Researcher: The target is a lipocalin-like domain-containing protein from Flavobacteriaceae, possibly just one domain of it: MKHILFLACILISVSAYSQTEKELIGKWHLIGFTTPEGNKKSIQEEFGTTEVYQIFYKDHVFVSTIGDEEYSGTWELKDNNKELEIETDDGPLRFHVVYADKKKRTISNGMLGTLEYVRAANE

The starting binder is a nanobody, numbered sequentially: EVQLQASGGGLVQAGGSLRLSCAASRSDFAYLTMGWYRQAPGKQRELVASINSGGRTKYPDSVKGRFAISRDNAENTVYLQMNSLKPEDTAVYYCNTRNFATGEFWGQGTQVTVSS

Structure prediction before any mutation:
Amino acid sequence: MKHILFLACILISVSAYSQTEKELIGKWHLIGFTTPEGNKKSIQEEFGTTEVYQIFYKDHVFVSTIGDEEYSGTWELKDNNKELEIETDDGPLRFHVVYADKKKRTISNGMLGTLEYVRAANE
Amino acid sequence: EVQLQASGGGLVQAGGSLRLSCAASRSDFAYLTMGWYRQAPGKQRELVASINSGGRTKYPDSVKGRFAISRDNAENTVYLQMNSLKPEDTAVYYCNTRNFATGEFWGQGTQVTVSS
């Protein structure tokens, strides 16, 4: 089921996997990582911690934390909200939105892999 | 899996030069921040140079003007040119990649020894 275009809230029942800004804003906890080769990895083993978050603010500020590492920058949705661009001091990265709703989101980059998030309580 | 191979270390006289290289076996090289770090015995690992995907570089004051990082995206390789070397530059040098989504990945180090 897909659904969720801004207009789809009016029309109901369409599954176009795109991310609304309203849904994206908040805090997200990484729960799944699949390498570009297709290998599912343990978050603890791959990152050395389960505390891996992305935080999206209304003013387009972005924060990522990986344990004690912290990254900040800006975010923007592009290509009819099917693409997420995040710019930090490390340069821009673009992700395809694979799945998104109010509780879950999945993004991918062909070279970094597939990252699955759930909304954290502290949005 | 990320494979980073640092090379080019060795013994060099003070005032000399050395060029380190780090090859990445990844097709996403152009999207990564690449960095050189060093660790002397009993000290914490420290950044000596970084270069982001857009080519912007950073250096600590201790090496600024003496070290130069560059990248060759066609060869998936980052370089560190080290000039005017001092005994204090003696350390194991490591390269890494980093990004906000997947964090840091480290290569094996290469020993640099600067004799007086």

Modeller: All structures and outcomes here are model predictions, not experimental measurements.

Researcher: Would ordering R26M with N99L give me a better binder?

Modeller: No, a worse one is predicted. The binder's R26, in CDR1, has no steady contact, while N99, in CDR3, rests against the target's L93. Leucine might seem a good partner for L93, but the variant has no reliable pose, and either replacement could be responsible.

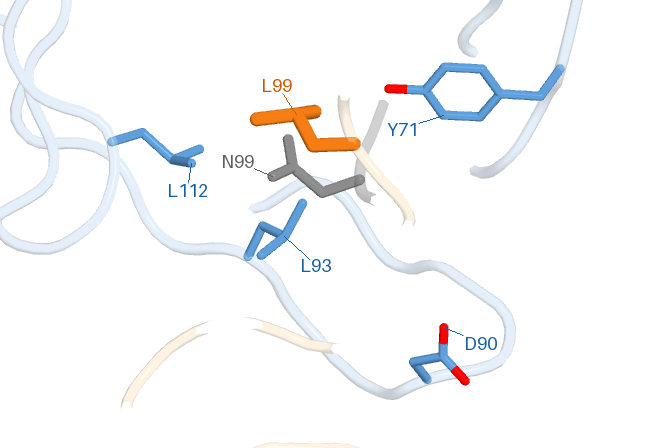
N99L near the target's Y71, D90, L93 and L112, with the old side chain gray, the new orange and target residues blue. Each close-up shows one of several predicted models, with close polar atoms joined by dashes; the text counts only contacts that most of the models share.

Researcher: Should I expect L32P, S53Q, K58Y and F100Y to boost binding?

Modeller: No, expect a decline, with no dependable placement. In the starting design, CDR2's S53 hydrogen-bonds to the backbone of the target's D90, and K58 forms a salt bridge with D89, which tyrosine cannot do. CDR3's F100 nestles among the target's F62, S64, Y71, I86, T88, L93 and F95. L32 has no steady contact, though proline might distort CDR1.

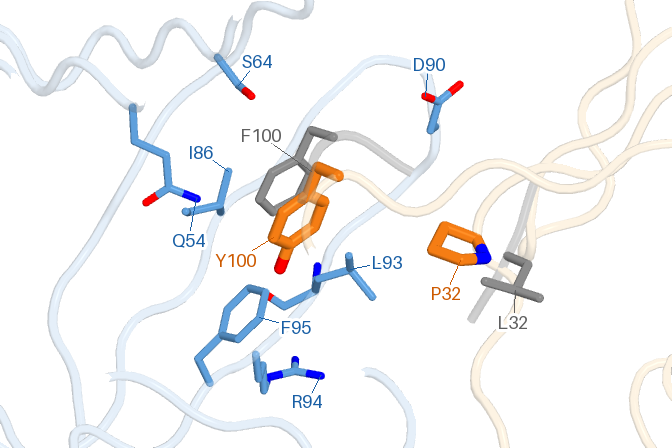
F100Y and L32P, overlaid on the earlier pose, near the target's S64, I86, L93 and F95.

Researcher: What consequence do A101L and G103P have for binding?

Modeller: Predicted binding weakens, and the pose is uncertain. In CDR3, A101 grazes the target's F47, I66, F95 and L115, while G103 brushes I66, E69 and Y71. The loop may lack room for leucine or need glycine's flexibility.

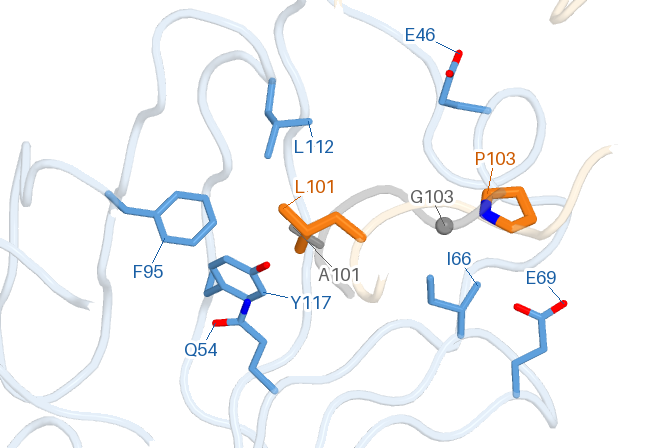
A101L and G103P near the target's I66, E69 and F95.

Researcher: Can I order N52K with F100H without worrying about losing binding?

Modeller: No, predicted binding drops, leaving no trustworthy pose. CDR2's N52 lies against the target's D90 and hydrogen-bonds to the D89 backbone, a fit lengthy lysine may miss despite its favorable charge. Histidine puts a more polar ring in F100's pocket, but this trial cannot separate the effects.

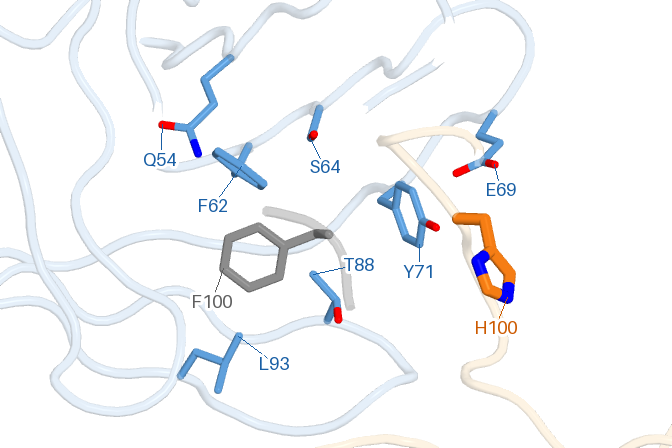
F100H, overlaid on the earlier pose, near the target's F62, S64, Y71 and T88.

Researcher: Would ordering F100I with A101K give me a better binder?

Modeller: No, it is predicted to be worse and has no clear placement. Isoleucine removes the flat ring beside the target's F62 and Y71, while lysine brings charge near hydrophobic F47 and I66. Either could be costly.

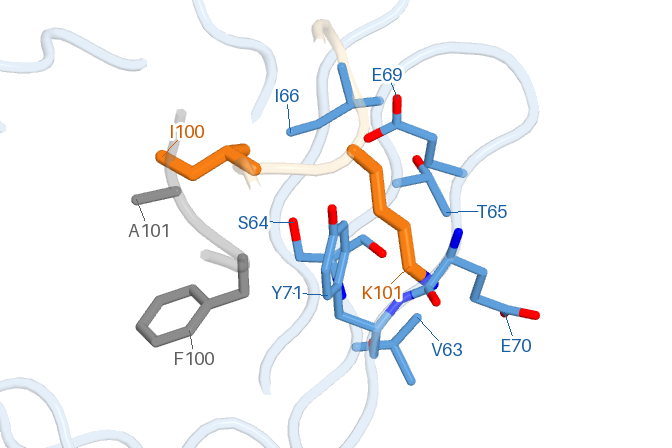
F100I and A101K, overlaid on the earlier pose, near the target's S64, I66 and Y71.

Researcher: Should I expect S53E and F100V to boost binding?

Modeller: No, expect a decline, again without a credible pose. Glutamate replaces S53's hydrogen-bond donor with a negative charge beside the target's D90, and valine may underfill F100's pocket.

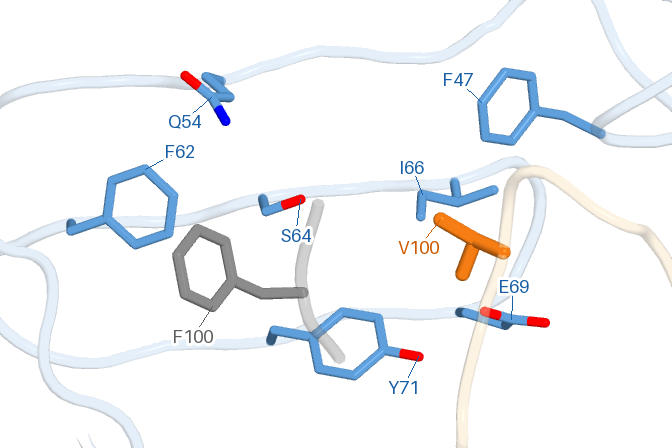
F100V, overlaid on the earlier pose, near the target's F62, S64 and Y71.

Researcher: What do Y31I and R56K do to binding?

Modeller: Predicted binding strengthens, making this the running best. CDR1's Y31 touches the target's L93 and M111; isoleucine keeps both and reaches L112, so it may suit this hydrophobic patch better. In CDR2, K56 gives up R56's salt bridge to D89, which appears dispensable here.

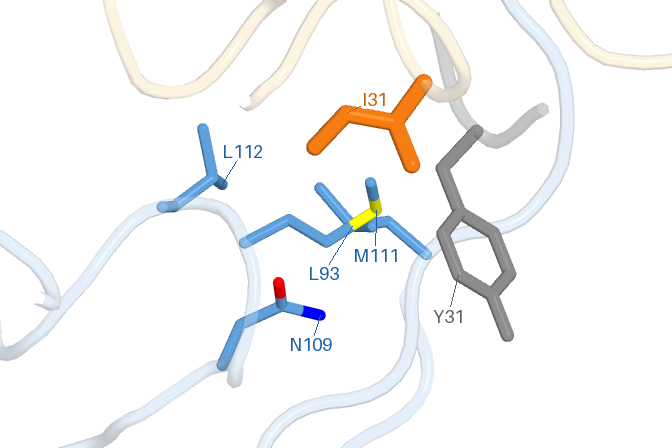
Y31I near the target's L93, M111 and L112.

Researcher: Can I order D28R, N99M, F100Y and A101V without risking binding?

Modeller: No, predicted binding drops sharply, and the pose is unresolved. The binder's D28, against the target's M111, reverses charge. F100 gains a hydroxyl, and its neighbors N99 and A101, which only skim the target, grow. Crowding in CDR3 is one possible cause.

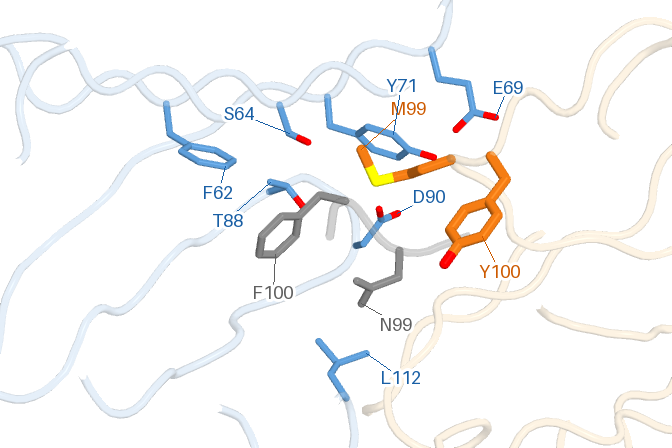
F100Y and N99M, overlaid on the earlier pose, near the target's F62, Y71 and D90.

Researcher: Would ordering S27W with I31V give me a better binder?

Modeller: Yes, a better one is predicted, and it becomes the running best. CDR1's S27 only grazes the target's M111, whereas tryptophan spreads across F33, T35, P36 and K41 and hydrogen-bonds to the L112 backbone. That added surface probably matters most, since V31 keeps isoleucine's partners. The binder's R26 also gains a salt bridge to E46 and D28 meets L112, while E104 stops resting on E69.

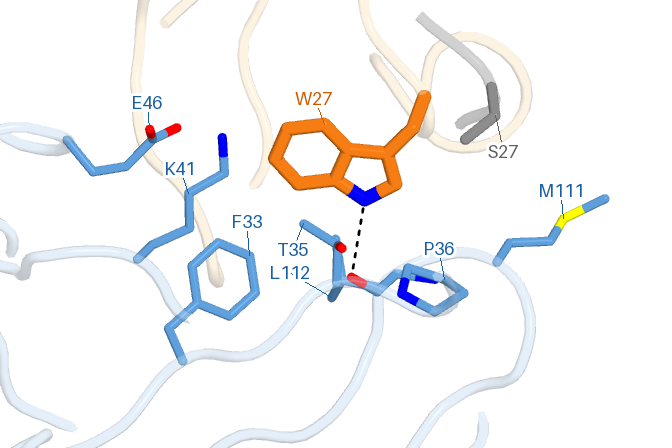
S27W near the target's F33, T35, P36, K41 and L112.

Researcher: Should I expect A30E, V31I, G54V and F100H to boost binding?

Modeller: Yes, a boost is predicted, and all are carried forward. The binder's E30 still touches the target's M111, I31 keeps valine's partners, and V54 newly brushes P92. H100 loses packing against S64, L93 and F95 but retains F62, Y71, I86 and T88, and its backbone now hydrogen-bonds to D90 as well as S64. S53 adds a backbone-to-backbone bond with D90, and N99 settles against that aspartate. A closer grip on D90 may explain the gain, though no replacement is isolated. Evidently F100H can belong to an improvement, despite its earlier showing with N52K.

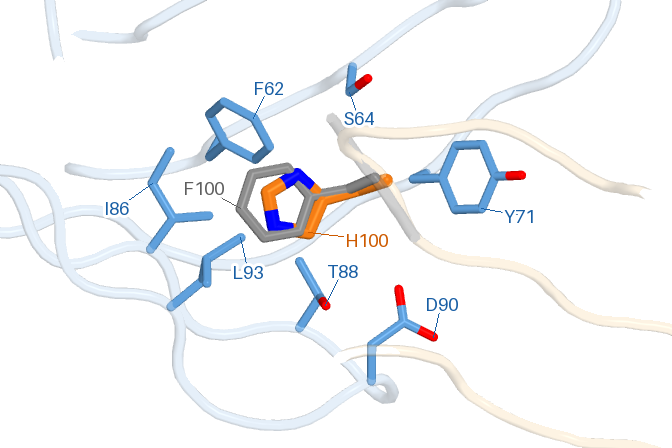
F100H near the target's F62, S64, Y71, I86, T88 and D90.

Researcher: What consequence do S53T and N99Q have for binding?

Modeller: Predicted binding becomes far weaker, with no reliable pose. Both replacements are conservative, but the binder's S53 and N99 both meet the target's D90. That tight arrangement may have no room for an extra carbon.

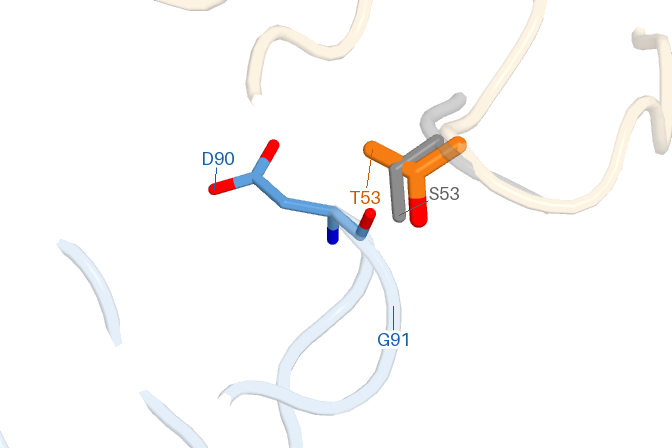
S53T, overlaid on the earlier pose, near the target's D90 and G91.

Researcher: Can I order I31L with F105L without worrying about losing binding?

Modeller: No, predicted binding falls. L31 keeps the target's L93, M111 and L112, while CDR3's position 105 loses its faint touch on E46. Elsewhere the binder's N99 leaves D90, but W27 gains a hydrogen bond to the M111 backbone and T102 meets L112. These mixed changes don't clearly explain the decline.

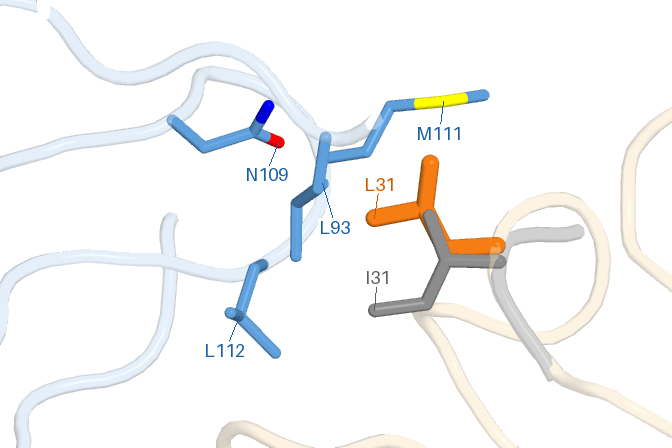
I31L near the target's L93, M111 and L112.

Researcher: Would ordering S53K, N99S, T102H and F105Y give me a better binder?

Modeller: No, a far worse one is predicted, with no settled placement. The binder's T102 and F105 make only glancing contacts, so suspicion falls on S53 and N99, which hold the target's D90. Lysine complements its charge but may not fit where serine does.

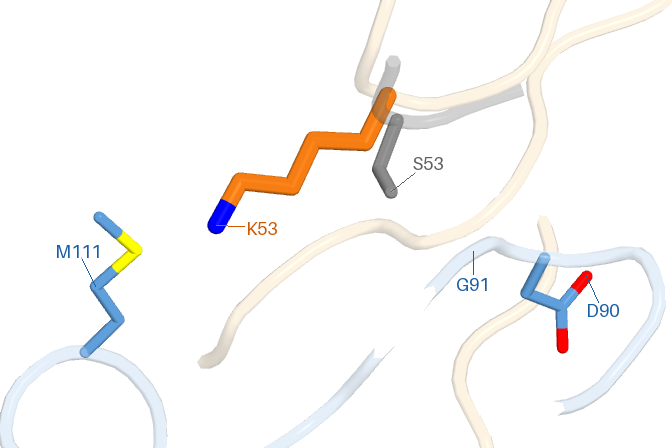
S53K, overlaid on the earlier pose, near the target's D90 and G91.

Researcher: Should I expect R98K and E104P to boost binding?

Modeller: No, expect a steep decline and an uncertain pose. In CDR3, R98 lies against the target's Y71, and lysine lacks its flat guanidinium group. E104 sits near the like-charged E69 but also hydrogen-bonds to it through the backbone. Proline removes the repulsion, yet has no backbone NH and may bend the loop.

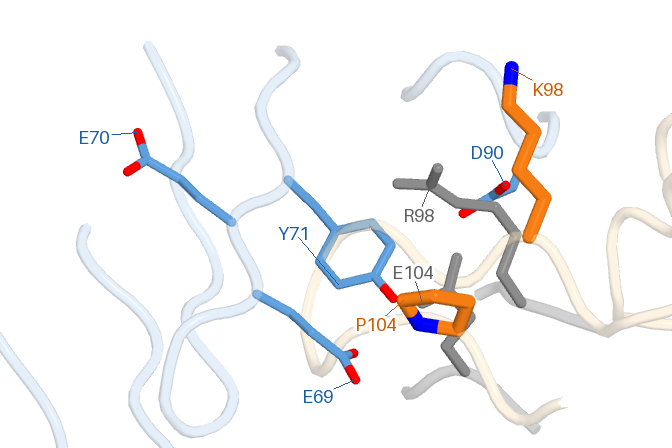
E104P and R98K, overlaid on the earlier pose, near the target's E69, Y71 and D90.

Researcher: What do R26H and G103Q do to binding?

Modeller: Predicted binding becomes much weaker, without a convincing pose. Histidine, shorter and mostly neutral, is unlikely to preserve R26's salt bridge to the target's E46. Glutamine adds bulk where G103 passes I66, E69 and Y71.

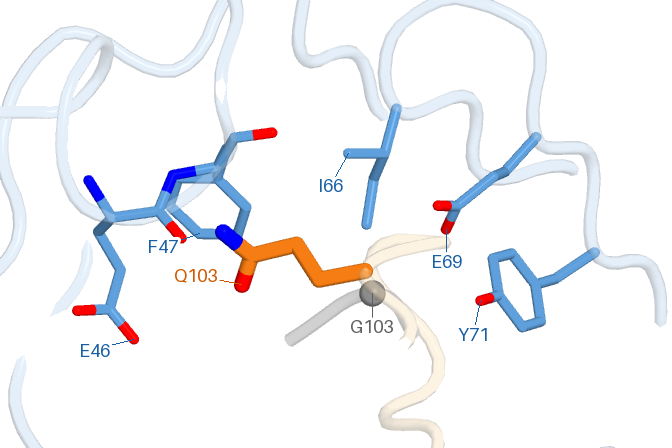
G103Q, overlaid on the earlier pose, near the target's I66, E69 and Y71.

Researcher: Can I order S53D with G103M without risking binding?

Modeller: No, predicted binding plunges, and no dependable pose emerges. Aspartate could repel the target's D90 and cannot donate serine's side-chain hydrogen bond. Methionine, like proline and glutamine, may deny position 103 the space or flexibility of glycine.

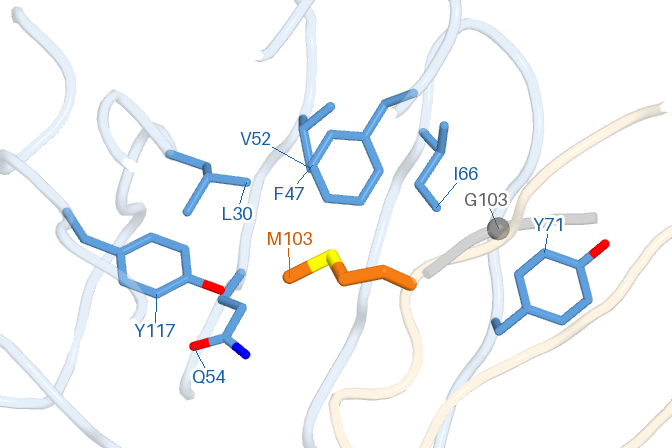
G103M near the target's F47, I66 and Y71.

Researcher: Would ordering W27Y, I31L, T33Y and H100Y give me a better binder?

Modeller: No, a far worse one is predicted. Y27 keeps none of tryptophan's contacts, L31 holds only the target's M111, and CDR1's Y33 leans on D90 without threonine's hydrogen bond. Y100 reaches S64, L93 and F95 but loses T88 and the backbone bond to D90. The binder's R98 shifts from Y71 to D90, N99 leaves D90, and E104 loses its bond to E69. The added packing, including L32 against L93, apparently cannot repay these losses.

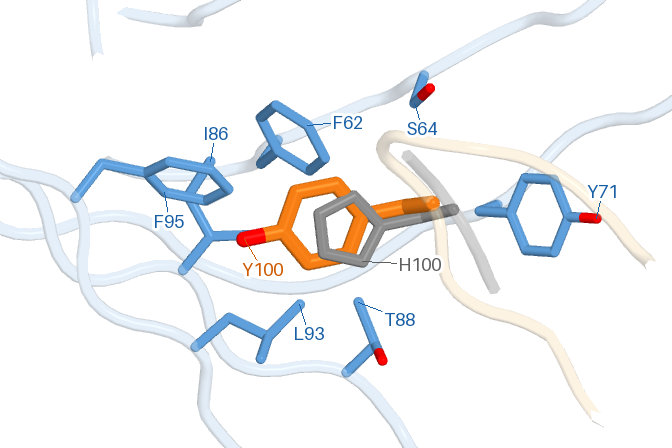
H100Y near the target's F62, S64, Y71, L93 and F95.

Researcher: Should I expect R26N and D28V to boost binding?

Modeller: No, expect a decline. N26 loses the salt bridge to the target's E46. V28 sits more firmly on M111 and L112 than aspartate does, the binder's A101 meets L112, and W27 gains a bond to the M111 backbone. However, W27 comes away from F33, T35 and K41, so CDR1 may be trading a broad grip for a narrower one.

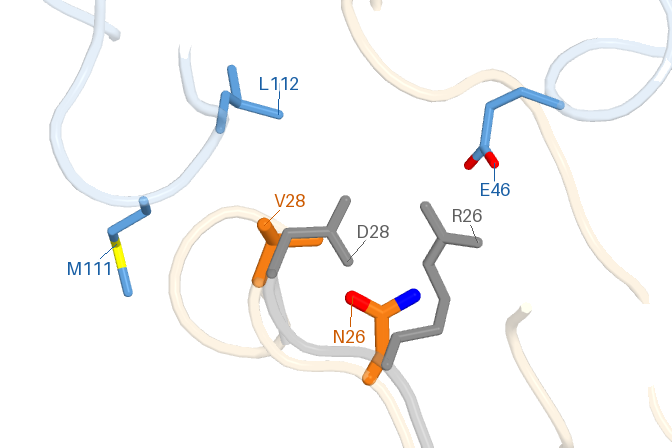
D28V and R26N near the target's E46, M111 and L112.

Researcher: What consequence do N52R and G103M have for binding?

Modeller: Predicted binding becomes far weaker, with no trustworthy placement. Arginine, like lysine earlier, may be too long to copy N52's fit against the target's D89 and D90. G103M also appears in another large decline, so the blame remains unassigned.

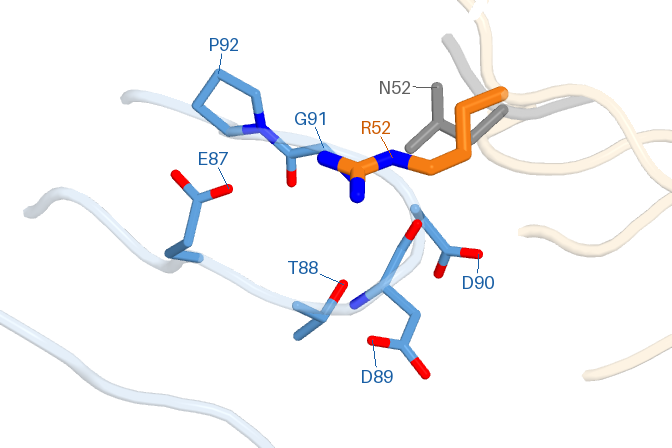
N52R, overlaid on the earlier pose, near the target's D89 and D90.

Researcher: Which design is best overall?

Modeller: The one carrying S27W, A30E, Y31I, G54V, R56K and F100H. It is predicted to be far better than the start, with moderate confidence in its interface: EVQLQASGGGLVQAGGSLRLSCAASRWDFEILTMGWYRQAPGKQRELVASINSVGKTKYPDSVKGRFAISRDNAENTVYLQMNSLKPEDTAVYYCNTRNHATGEFWGQGTQVTVSS

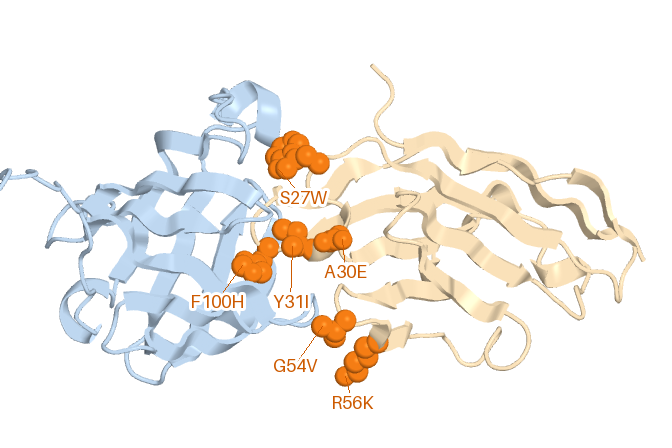
The whole final complex, target pale blue and binder pale orange, with side chains that differ from the start as orange spheres.

Researcher: What does this target want from a binder?

Modeller: The predictions favor a compact polar grip on the target's D89 and D90, supplied by the binder's T33, N52, S53 and N99, with K58 pairing with D89. In CDR1, they favor tryptophan at 27 across the target's F33, T35, P36 and K41, arginine at 26 facing E46, and isoleucine or valine at 31 against L93, M111 and L112, with E30 also touching M111. In CDR3, they favor histidine or phenylalanine at 100 among the target's F62, Y71, I86 and T88, along with R98 against Y71 and E104's backbone bond to E69.

They disfavor enlarging binder positions 52, 53, 99 or 101, replacing G103, introducing proline into these loops, and putting tyrosine or a branched aliphatic residue at 100. Every trial combines replacements, so these preferences are inferences about individual positions.